# Mutational analysis of a nanobody against a stress-response A/B barrel protein

The target was a stress-response A/B barrel domain-containing protein from an Actinomycetes bacterium.

Target sequence: MLSVRWKAGAAATERGARLMAATEARFGRYRDLPGVAIAALRLRRSWPTLDGAVALSLAAQPLKRTTRSISVWQSEEHLLAFLHSPAHLAIVRRYRGRLSIRSVIWSSGSFNPACARDEAERHLSD

Starting nanobody, numbered sequentially: EVQLVESGGGLVQAGGSLRLSCVASGILSDNTVLAWYRQPPGNERDWVATILQRYTAYADSVKGRFTVSRDNAKNTLYLQMNSLEPEDTATYYCWDLYDDIWGQGTLVTVSS

Backbone model:
């Protein structure tokens, strides 16, 4: 598992319950993995200015042709607004038909970066 | 390929209610993101509401008046529109975000 440090979002210091979203993407071809990884890293760079974003974790398992993202939000409205954002839609449209995705969403009373990856793994395994 | 078909549009007086339906030809999954947009005459499409699983979001102009819901057993997305105003007059479209598929639209006309 290749991963990067948690990226703090615009709402990282806010308190309150969190909405957690984990997405796993599987690719049919290795050649699509670098492009998606670069696109995801560019998106990660915008996280400190993204309204309602608390944190982002990105990971890849190149041998399994998979990527995983964990995004942390103040509210469902912020998550759904991000899904409609031009930056996210551009990635979706570019890779449509070239990957399969699976997503899980859950609420937590707080965000704990030490536990959040294991928490996401349990939800993705369900 | 998934197809989306809207229905339930019509003419209604201000203050009235309508319920729109959008039937999907394929099976809706937990990662399916569905939305309602509307296009007023001579204008661009405006976002109305989005649903992912049990999570919803609404445009400020419709909060408290419109409710989006889905019935996965029927592969159907709904938009309940209450307290309709003439400014709600538009063609209403459903959209599948990940498939980037639009329905053909259903016209809602709200008369004063």

All structures were modelled, and every effect on binding is a prediction rather than a measurement.

## Step 1. Asn31 to Ser

Asn31, in the nanobody's CDR1, touched target Ile101 and hydrogen-bonded to its backbone. Benchmarked against the starting design, the serine variant ranked higher for predicted binding and was carried forward. Ser31 kept these interactions, added a hydrogen bond to the target's Ser103 backbone and touched Arg102. A short polar side chain probably fitted this strand more closely.

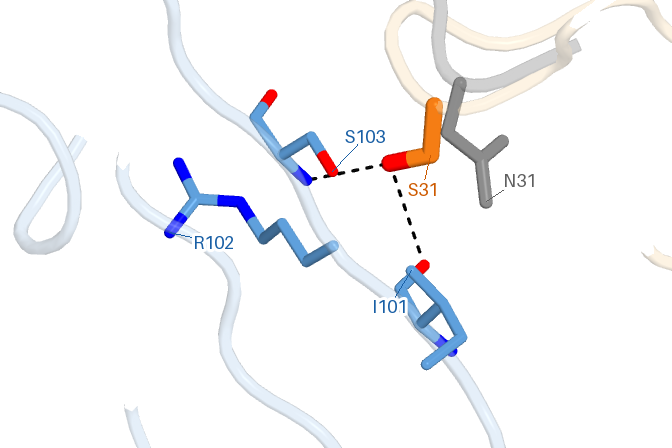
Asn31 to Ser, with the old side chain gray, the new one orange and target Ile101, Arg102 and Ser103 blue. Only one of the repeated predictions is pictured each time, with dashes for its possible hydrogen bonds; the text goes by what most predictions agree on, which may be fewer bonds.

## Step 2. Ala57 to Ser

Ala57, in CDR2, rested against Glu77 and Leu80 on a target helix. Serine probably made no real difference to predicted affinity, and alanine was retained. The contacts were unchanged, suggesting room for a hydroxyl but no benefit from it.

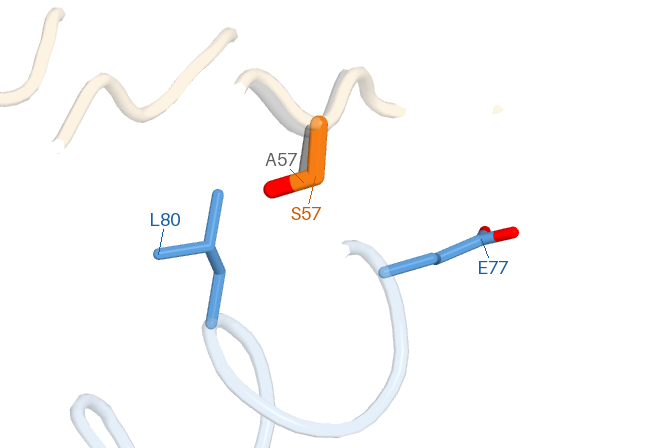
Ala57 to Ser beside target Glu77 and Leu80.

## Step 3. Ser31 to His and Tyr55 to Arg

Ser31 bonded to the target strand, while Tyr55 in CDR2 lay against target Leu19, Glu76 and Ile105. The double variant's affinity was estimated to be far below that of the best design so far. It could not be placed reliably on the target. Crowding by histidine or a charge on a partly hydrophobic patch might have been responsible.

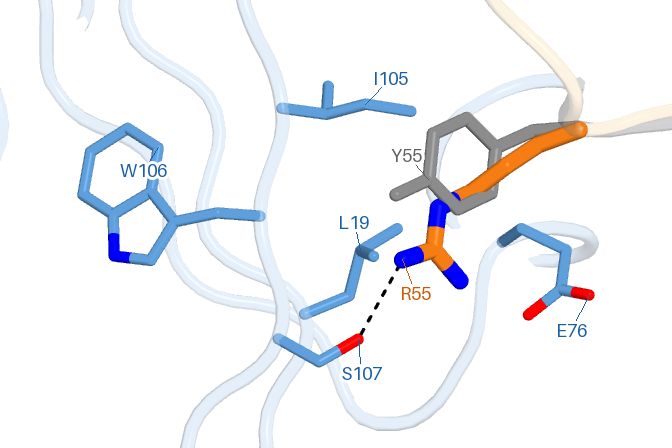
Tyr55 to Arg near target Leu19, Glu76 and Ile105.

## Step 4. Ser31 to Pro and Asp100 to Tyr

Ser31 hydrogen-bonded to the target backbone, and Asp100 in CDR3 formed a salt bridge with target Arg93. When both mutations were introduced, predicted binding was greatly weakened. Pro31 merely touched target Ser103, Tyr100 lay against Arg93 and Arg96 without pairing charges, and nanobody Thr56 lost its bond to target Glu76. Either mutation could have been costly, since each removed polar interactions.

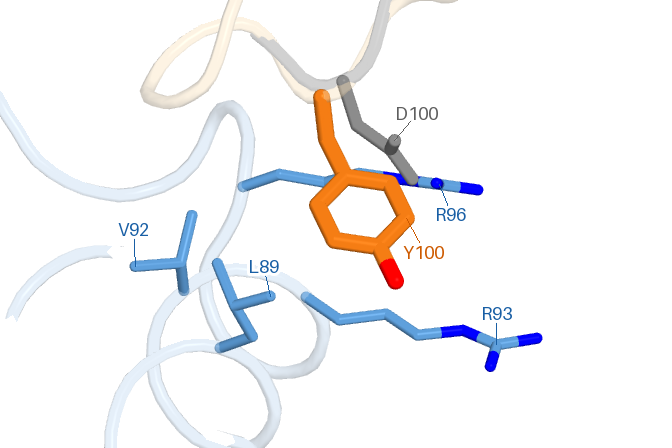
Asp100 to Tyr near target Arg93 and Arg96.

## Step 5. Trp95 to Gly

Trp95, in CDR3, covered target His84 and Leu89. The computed effect of glycine was a large reduction in binding. Gly95 made no lasting contact, and nanobody Leu52, Ala57 and Leu97 each lost some packing. New interactions, including nanobody Trp47 with target His84, apparently could not replace the large ring.

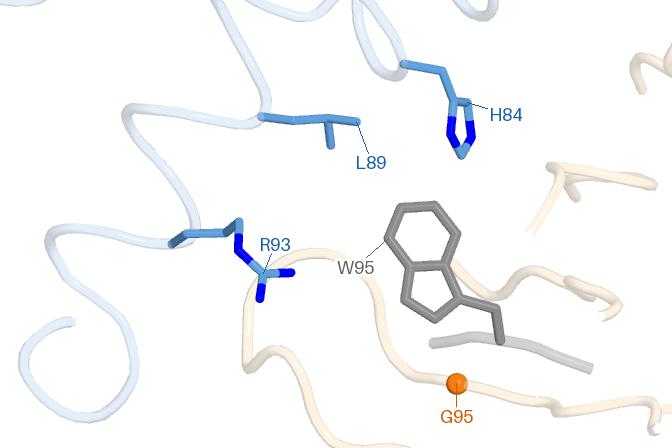
Trp95 to Gly beside target His84 and Leu89.

## Step 6. Ser31 to Gln and Ala57 to Met

Both original residues were small, Ser31 meeting the target strand and Ala57 meeting target Glu77 and Leu80. Versus the best design so far, the variant was predicted to be a much weaker binder. No dependable binding arrangement emerged, perhaps because one or both longer side chains lacked room.

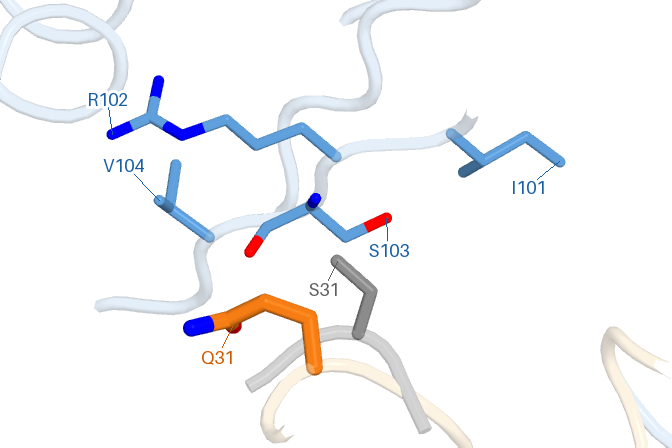
Ser31 to Gln alongside target Ile101 to Val104.

## Step 7. Arg54 to Lys and Asp99 to Leu

Arg54 in CDR2 only grazed target Glu76, as Asp99 in CDR3 did target Arg96. The double variant ranked higher for predicted binding than the best design so far, and both mutations were carried forward. Lys54 and Leu99 remained just as peripheral, so the contacts did not explain the gain, and neither could be credited alone.

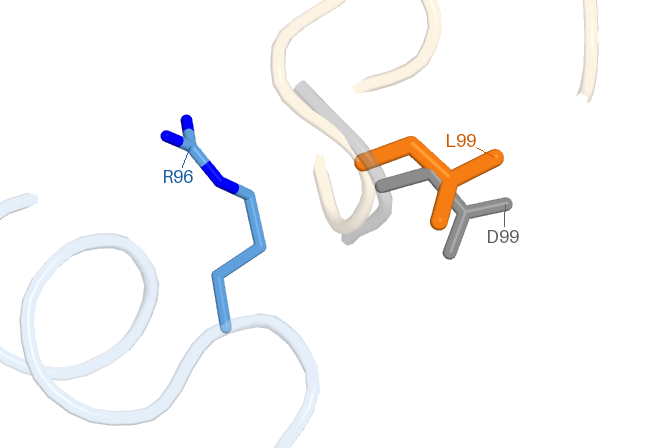
Asp99 to Leu near target Arg96.

## Step 8. Tyr98 to His

Tyr98, in CDR3, sat against target His88 and Val92. On the modelled evidence, histidine probably brought a loss in affinity. His98 kept Val92 and reached target Ile101 but left His88, suggesting that the smaller, more polar ring covered this helix less well.

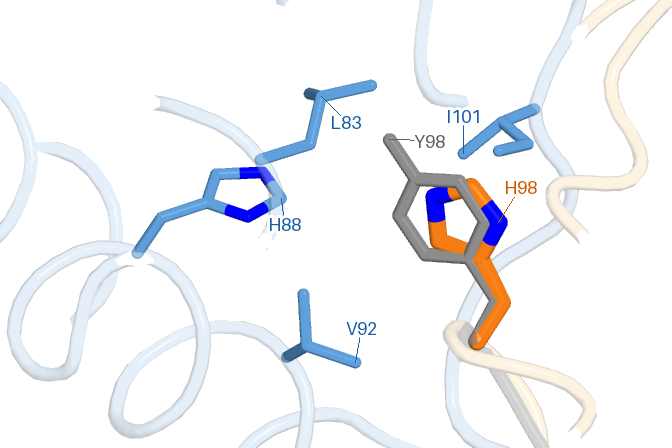
Tyr98 to His among target His88, Val92 and Ile101.

## Step 9. Ala35 to Gly and Asp100 to Ser

Ala35 in CDR1 brushed target His84, while Asp100 now formed salt bridges with target Arg93 and Arg96. The variant's affinity was estimated to be lower than that of the best design so far. Gly35 had no persistent contact, Ser100 only touched Arg96, and nanobody Ser31 released target Ile101. Lost charge pairing was a plausible cause, although glycine may have contributed.

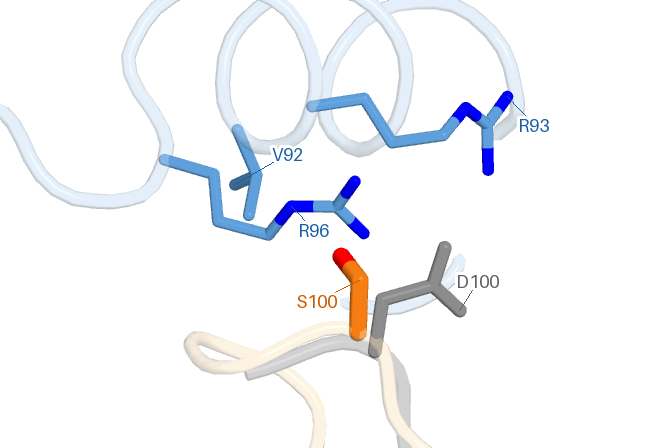
Asp100 to Ser near target Arg93 and Arg96.

## Step 10. Ser31 to Asp and Leu99 to Glu

Ser31 bonded to the backbone of target Ile101 and Ser103, whereas Leu99 scarcely reached target Arg96. With both acids introduced, predicted binding was weakened. Asp31 kept the Ser103 bond and touched target Arg102 but lost Ile101, while Glu99 stayed peripheral. Neither formed a salt bridge that might have compensated.

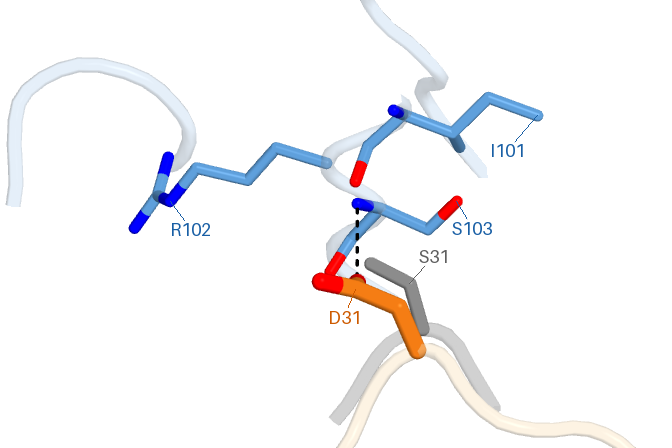
Ser31 to Asp beside target Ile101, Arg102 and Ser103.

## Step 11. Leu52 to Glu

Leu52, in CDR2, lay between Leu80 on a target helix and Ile105 on the strand. Glutamate sharply reduced computed binding relative to the best design so far. The model gave no trustworthy complex, probably because burying a charge between hydrophobic residues was too costly.

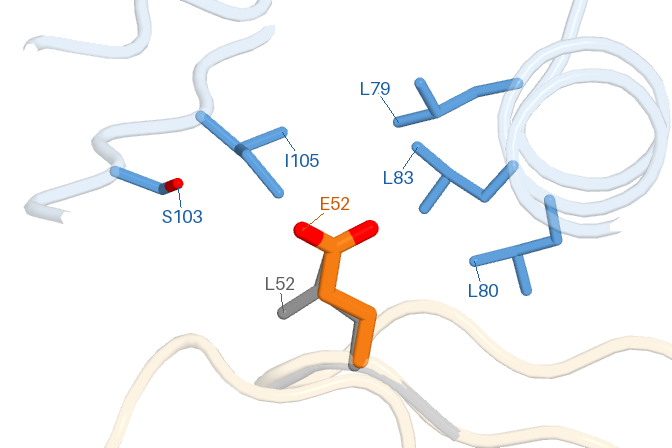
Leu52 to Glu, laid onto the earlier design's pose, near target Leu80 and Ile105.

## Step 12. Ser31 to Leu and Tyr55 to Phe

Ser31 bonded to the target strand, and Tyr55 spanned target Leu19, Glu76 and Ile105. Versus the best design so far, this variant was expected to be a far weaker binder. Leu31 only touched target Ser103, Phe55 kept just Glu76, and neighbouring CDR2 contacts loosened. Both mutations removed a hydroxyl, and either loss might have mattered.

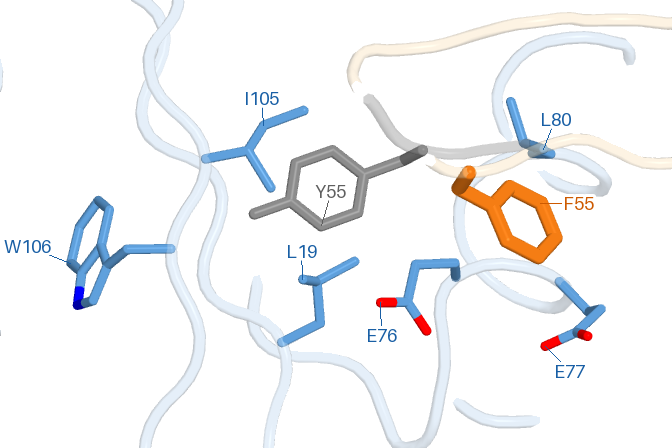
Tyr55 to Phe near target Leu19, Glu76 and Ile105.

## Step 13. Thr56 to Ile and Leu97 to Asp

The backbone of Thr56 in CDR2 bonded to target Glu76, while Leu97 in CDR3 nestled among target Leu83, His84, Leu89 and Val92. The variant ranked far below the best design so far for predicted binding. Its placement was uncertain. A charge in that largely hydrophobic site was the likelier cause, though the mutations were not separated.

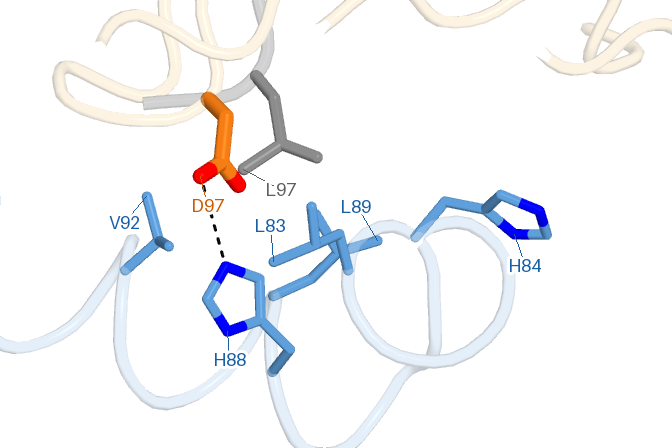
Leu97 to Asp among target Leu83, His84, Leu89 and Val92.

## Step 14. Ala57 to Glu

Ala57 touched target Glu77 and Leu80. The modelling pointed to a large loss in affinity with glutamate. Glu57 lay close to the like-charged Glu77, and the nanobody shifted, breaking the hydrogen bond between its framework Tyr37 and target His84. Because neutral serine had been tolerated, repulsion, perhaps with added bulk, was the likely reason.

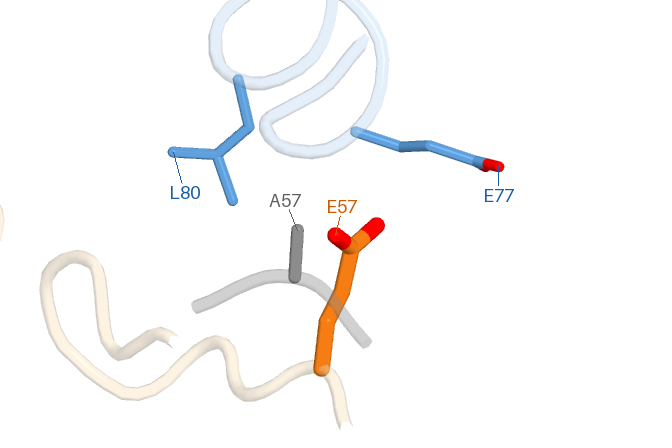
Ala57 to Glu beside target Glu77 and Leu80.

## Step 15. Ala57 to Asp and Leu97 to Phe

Ala57 faced target Glu77 and Leu80, and Leu97 occupied the site around target Leu83 and Leu89. Estimated affinity was much lower than that of the best design so far. No convincing complex was obtained. Aspartate may have repelled Glu77, and phenylalanine may have been too bulky.

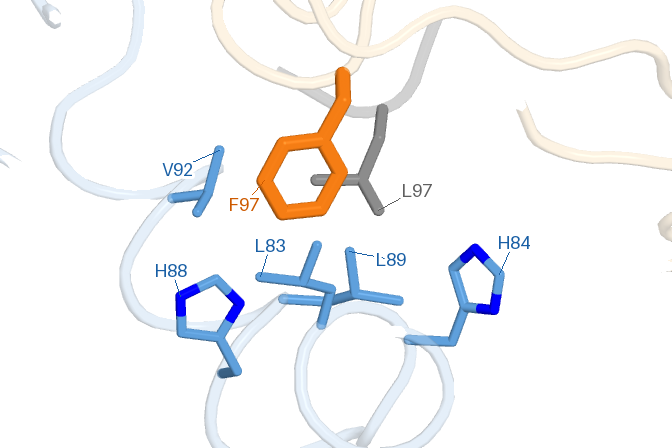
Leu97 to Phe among target Leu83, His84, Leu89 and Val92.

## Step 16. Gln53 to Tyr and Leu97 to Gln

Gln53 in CDR2 bonded to the target's Ser103 backbone and touched Ile105, while Leu97 filled its hydrophobic site. When both were replaced, predicted binding was severely weakened. The nanobody found no well-defined position, possibly reflecting a lost strand bond, a buried polar amide, or both.

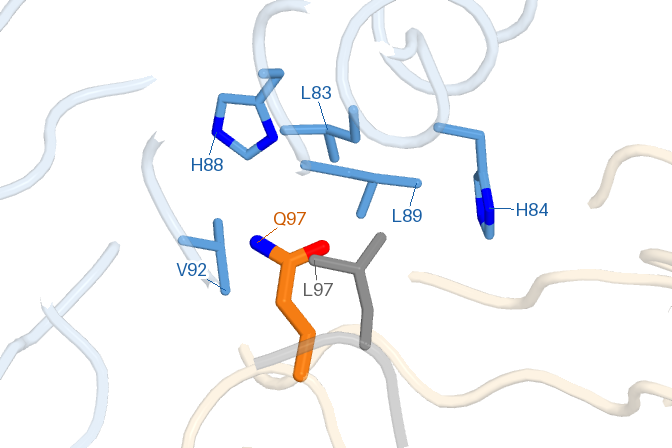
Leu97 to Gln among target Leu83, His84, Leu89 and Val92.

## Step 17. Thr50 to Leu and Leu97 to Ser

Thr50 in CDR2 touched target Leu80 and hydrogen-bonded to His84, which Leu97 also contacted. Computed binding was comparable to that of the best design so far, and the pair was not adopted. The nanobody shifted: Leu50 met target Glu76 and Leu80, Ser97 only skimmed Leu83, and nanobody Trp47 reached target Glu76 and Glu77. New packing may have offset the losses, so serine was not necessarily harmless in the original arrangement.

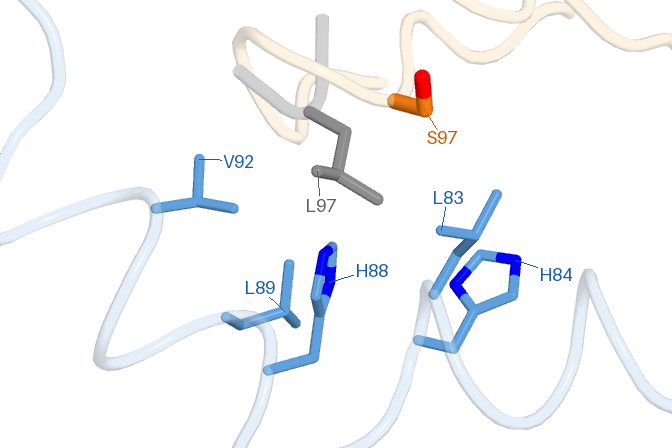
Leu97 to Ser near target Leu83, His84, Leu89 and Val92.

## Step 18. Tyr98 to Gln

Tyr98 leaned on target His88 and Val92. Versus the best design so far, the glutamine variant was predicted to be the weaker binder. Gln98 touched only target Ile101, whose backbone bond with nanobody Ser31 disappeared. As with histidine, the smaller side chain seemed unable to cover the helix.

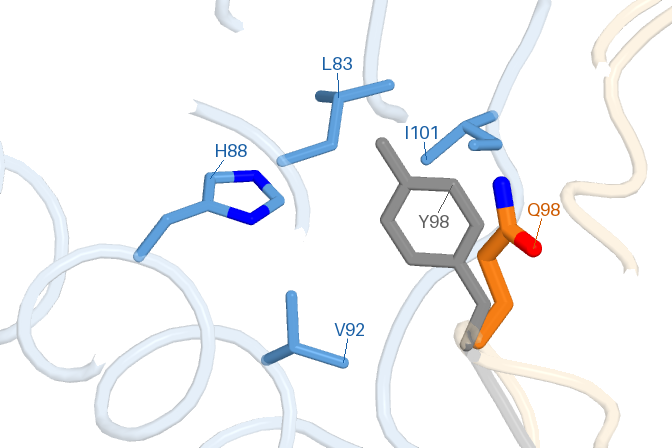
Tyr98 to Gln near target His88, Val92 and Ile101.

## The final design and the target's preferences

The best design overall came from step 7 and carried Asn31 to Ser, Arg54 to Lys and Asp99 to Leu. Its predicted binding exceeded that of the starting design, and its interface was modelled with confidence.

Final sequence: EVQLVESGGGLVQAGGSLRLSCVASGILSDSTVLAWYRQPPGNERDWVATILQKYTAYADSVKGRFTVSRDNAKNTLYLQMNSLEPEDTATYYCWDLYLDIWGQGTLVTVSS

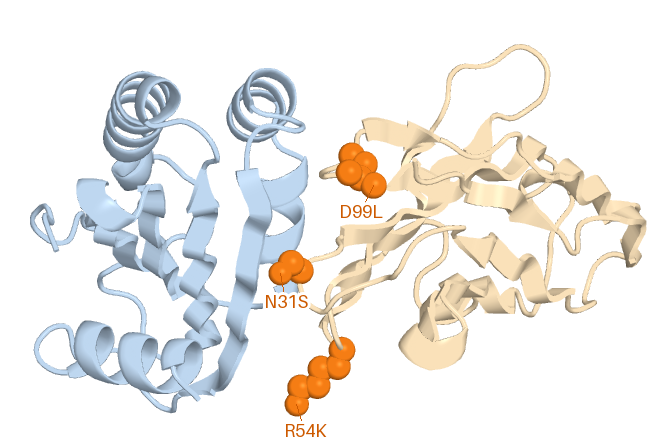
The final complex, with the target pale blue, the nanobody pale orange and side chains differing from the start as orange spheres.

The predictions favored hydrophobic coverage of the target's helices and adjoining strand. Single mutations supported nanobody Leu52 between target Leu80 and Ile105, Trp95 over His84 and Leu89, and Tyr98 against His88 and Val92. Evidence for nanobody Tyr55 and Leu97 came only from paired mutations, and Leu97 was replaceable in one shifted arrangement.

Polar interactions completed the modelled interface. Nanobody position 31 favored a small serine bonding to the target's Ile101 and Ser103 backbone, with Gln53 bonding alongside. Nanobody Tyr37 and Thr50 held target His84, and an acid at position 100 appeared to suit target Arg93 and Arg96. Nanobody position 57 accepted small, neutral residues.

The predictions argued most clearly against negative charge at nanobody positions 52 and 57 and against shrinking the aromatic residues at 95 and 98. More tentatively, they disfavored bulk at position 31 and removal of the charge at 100.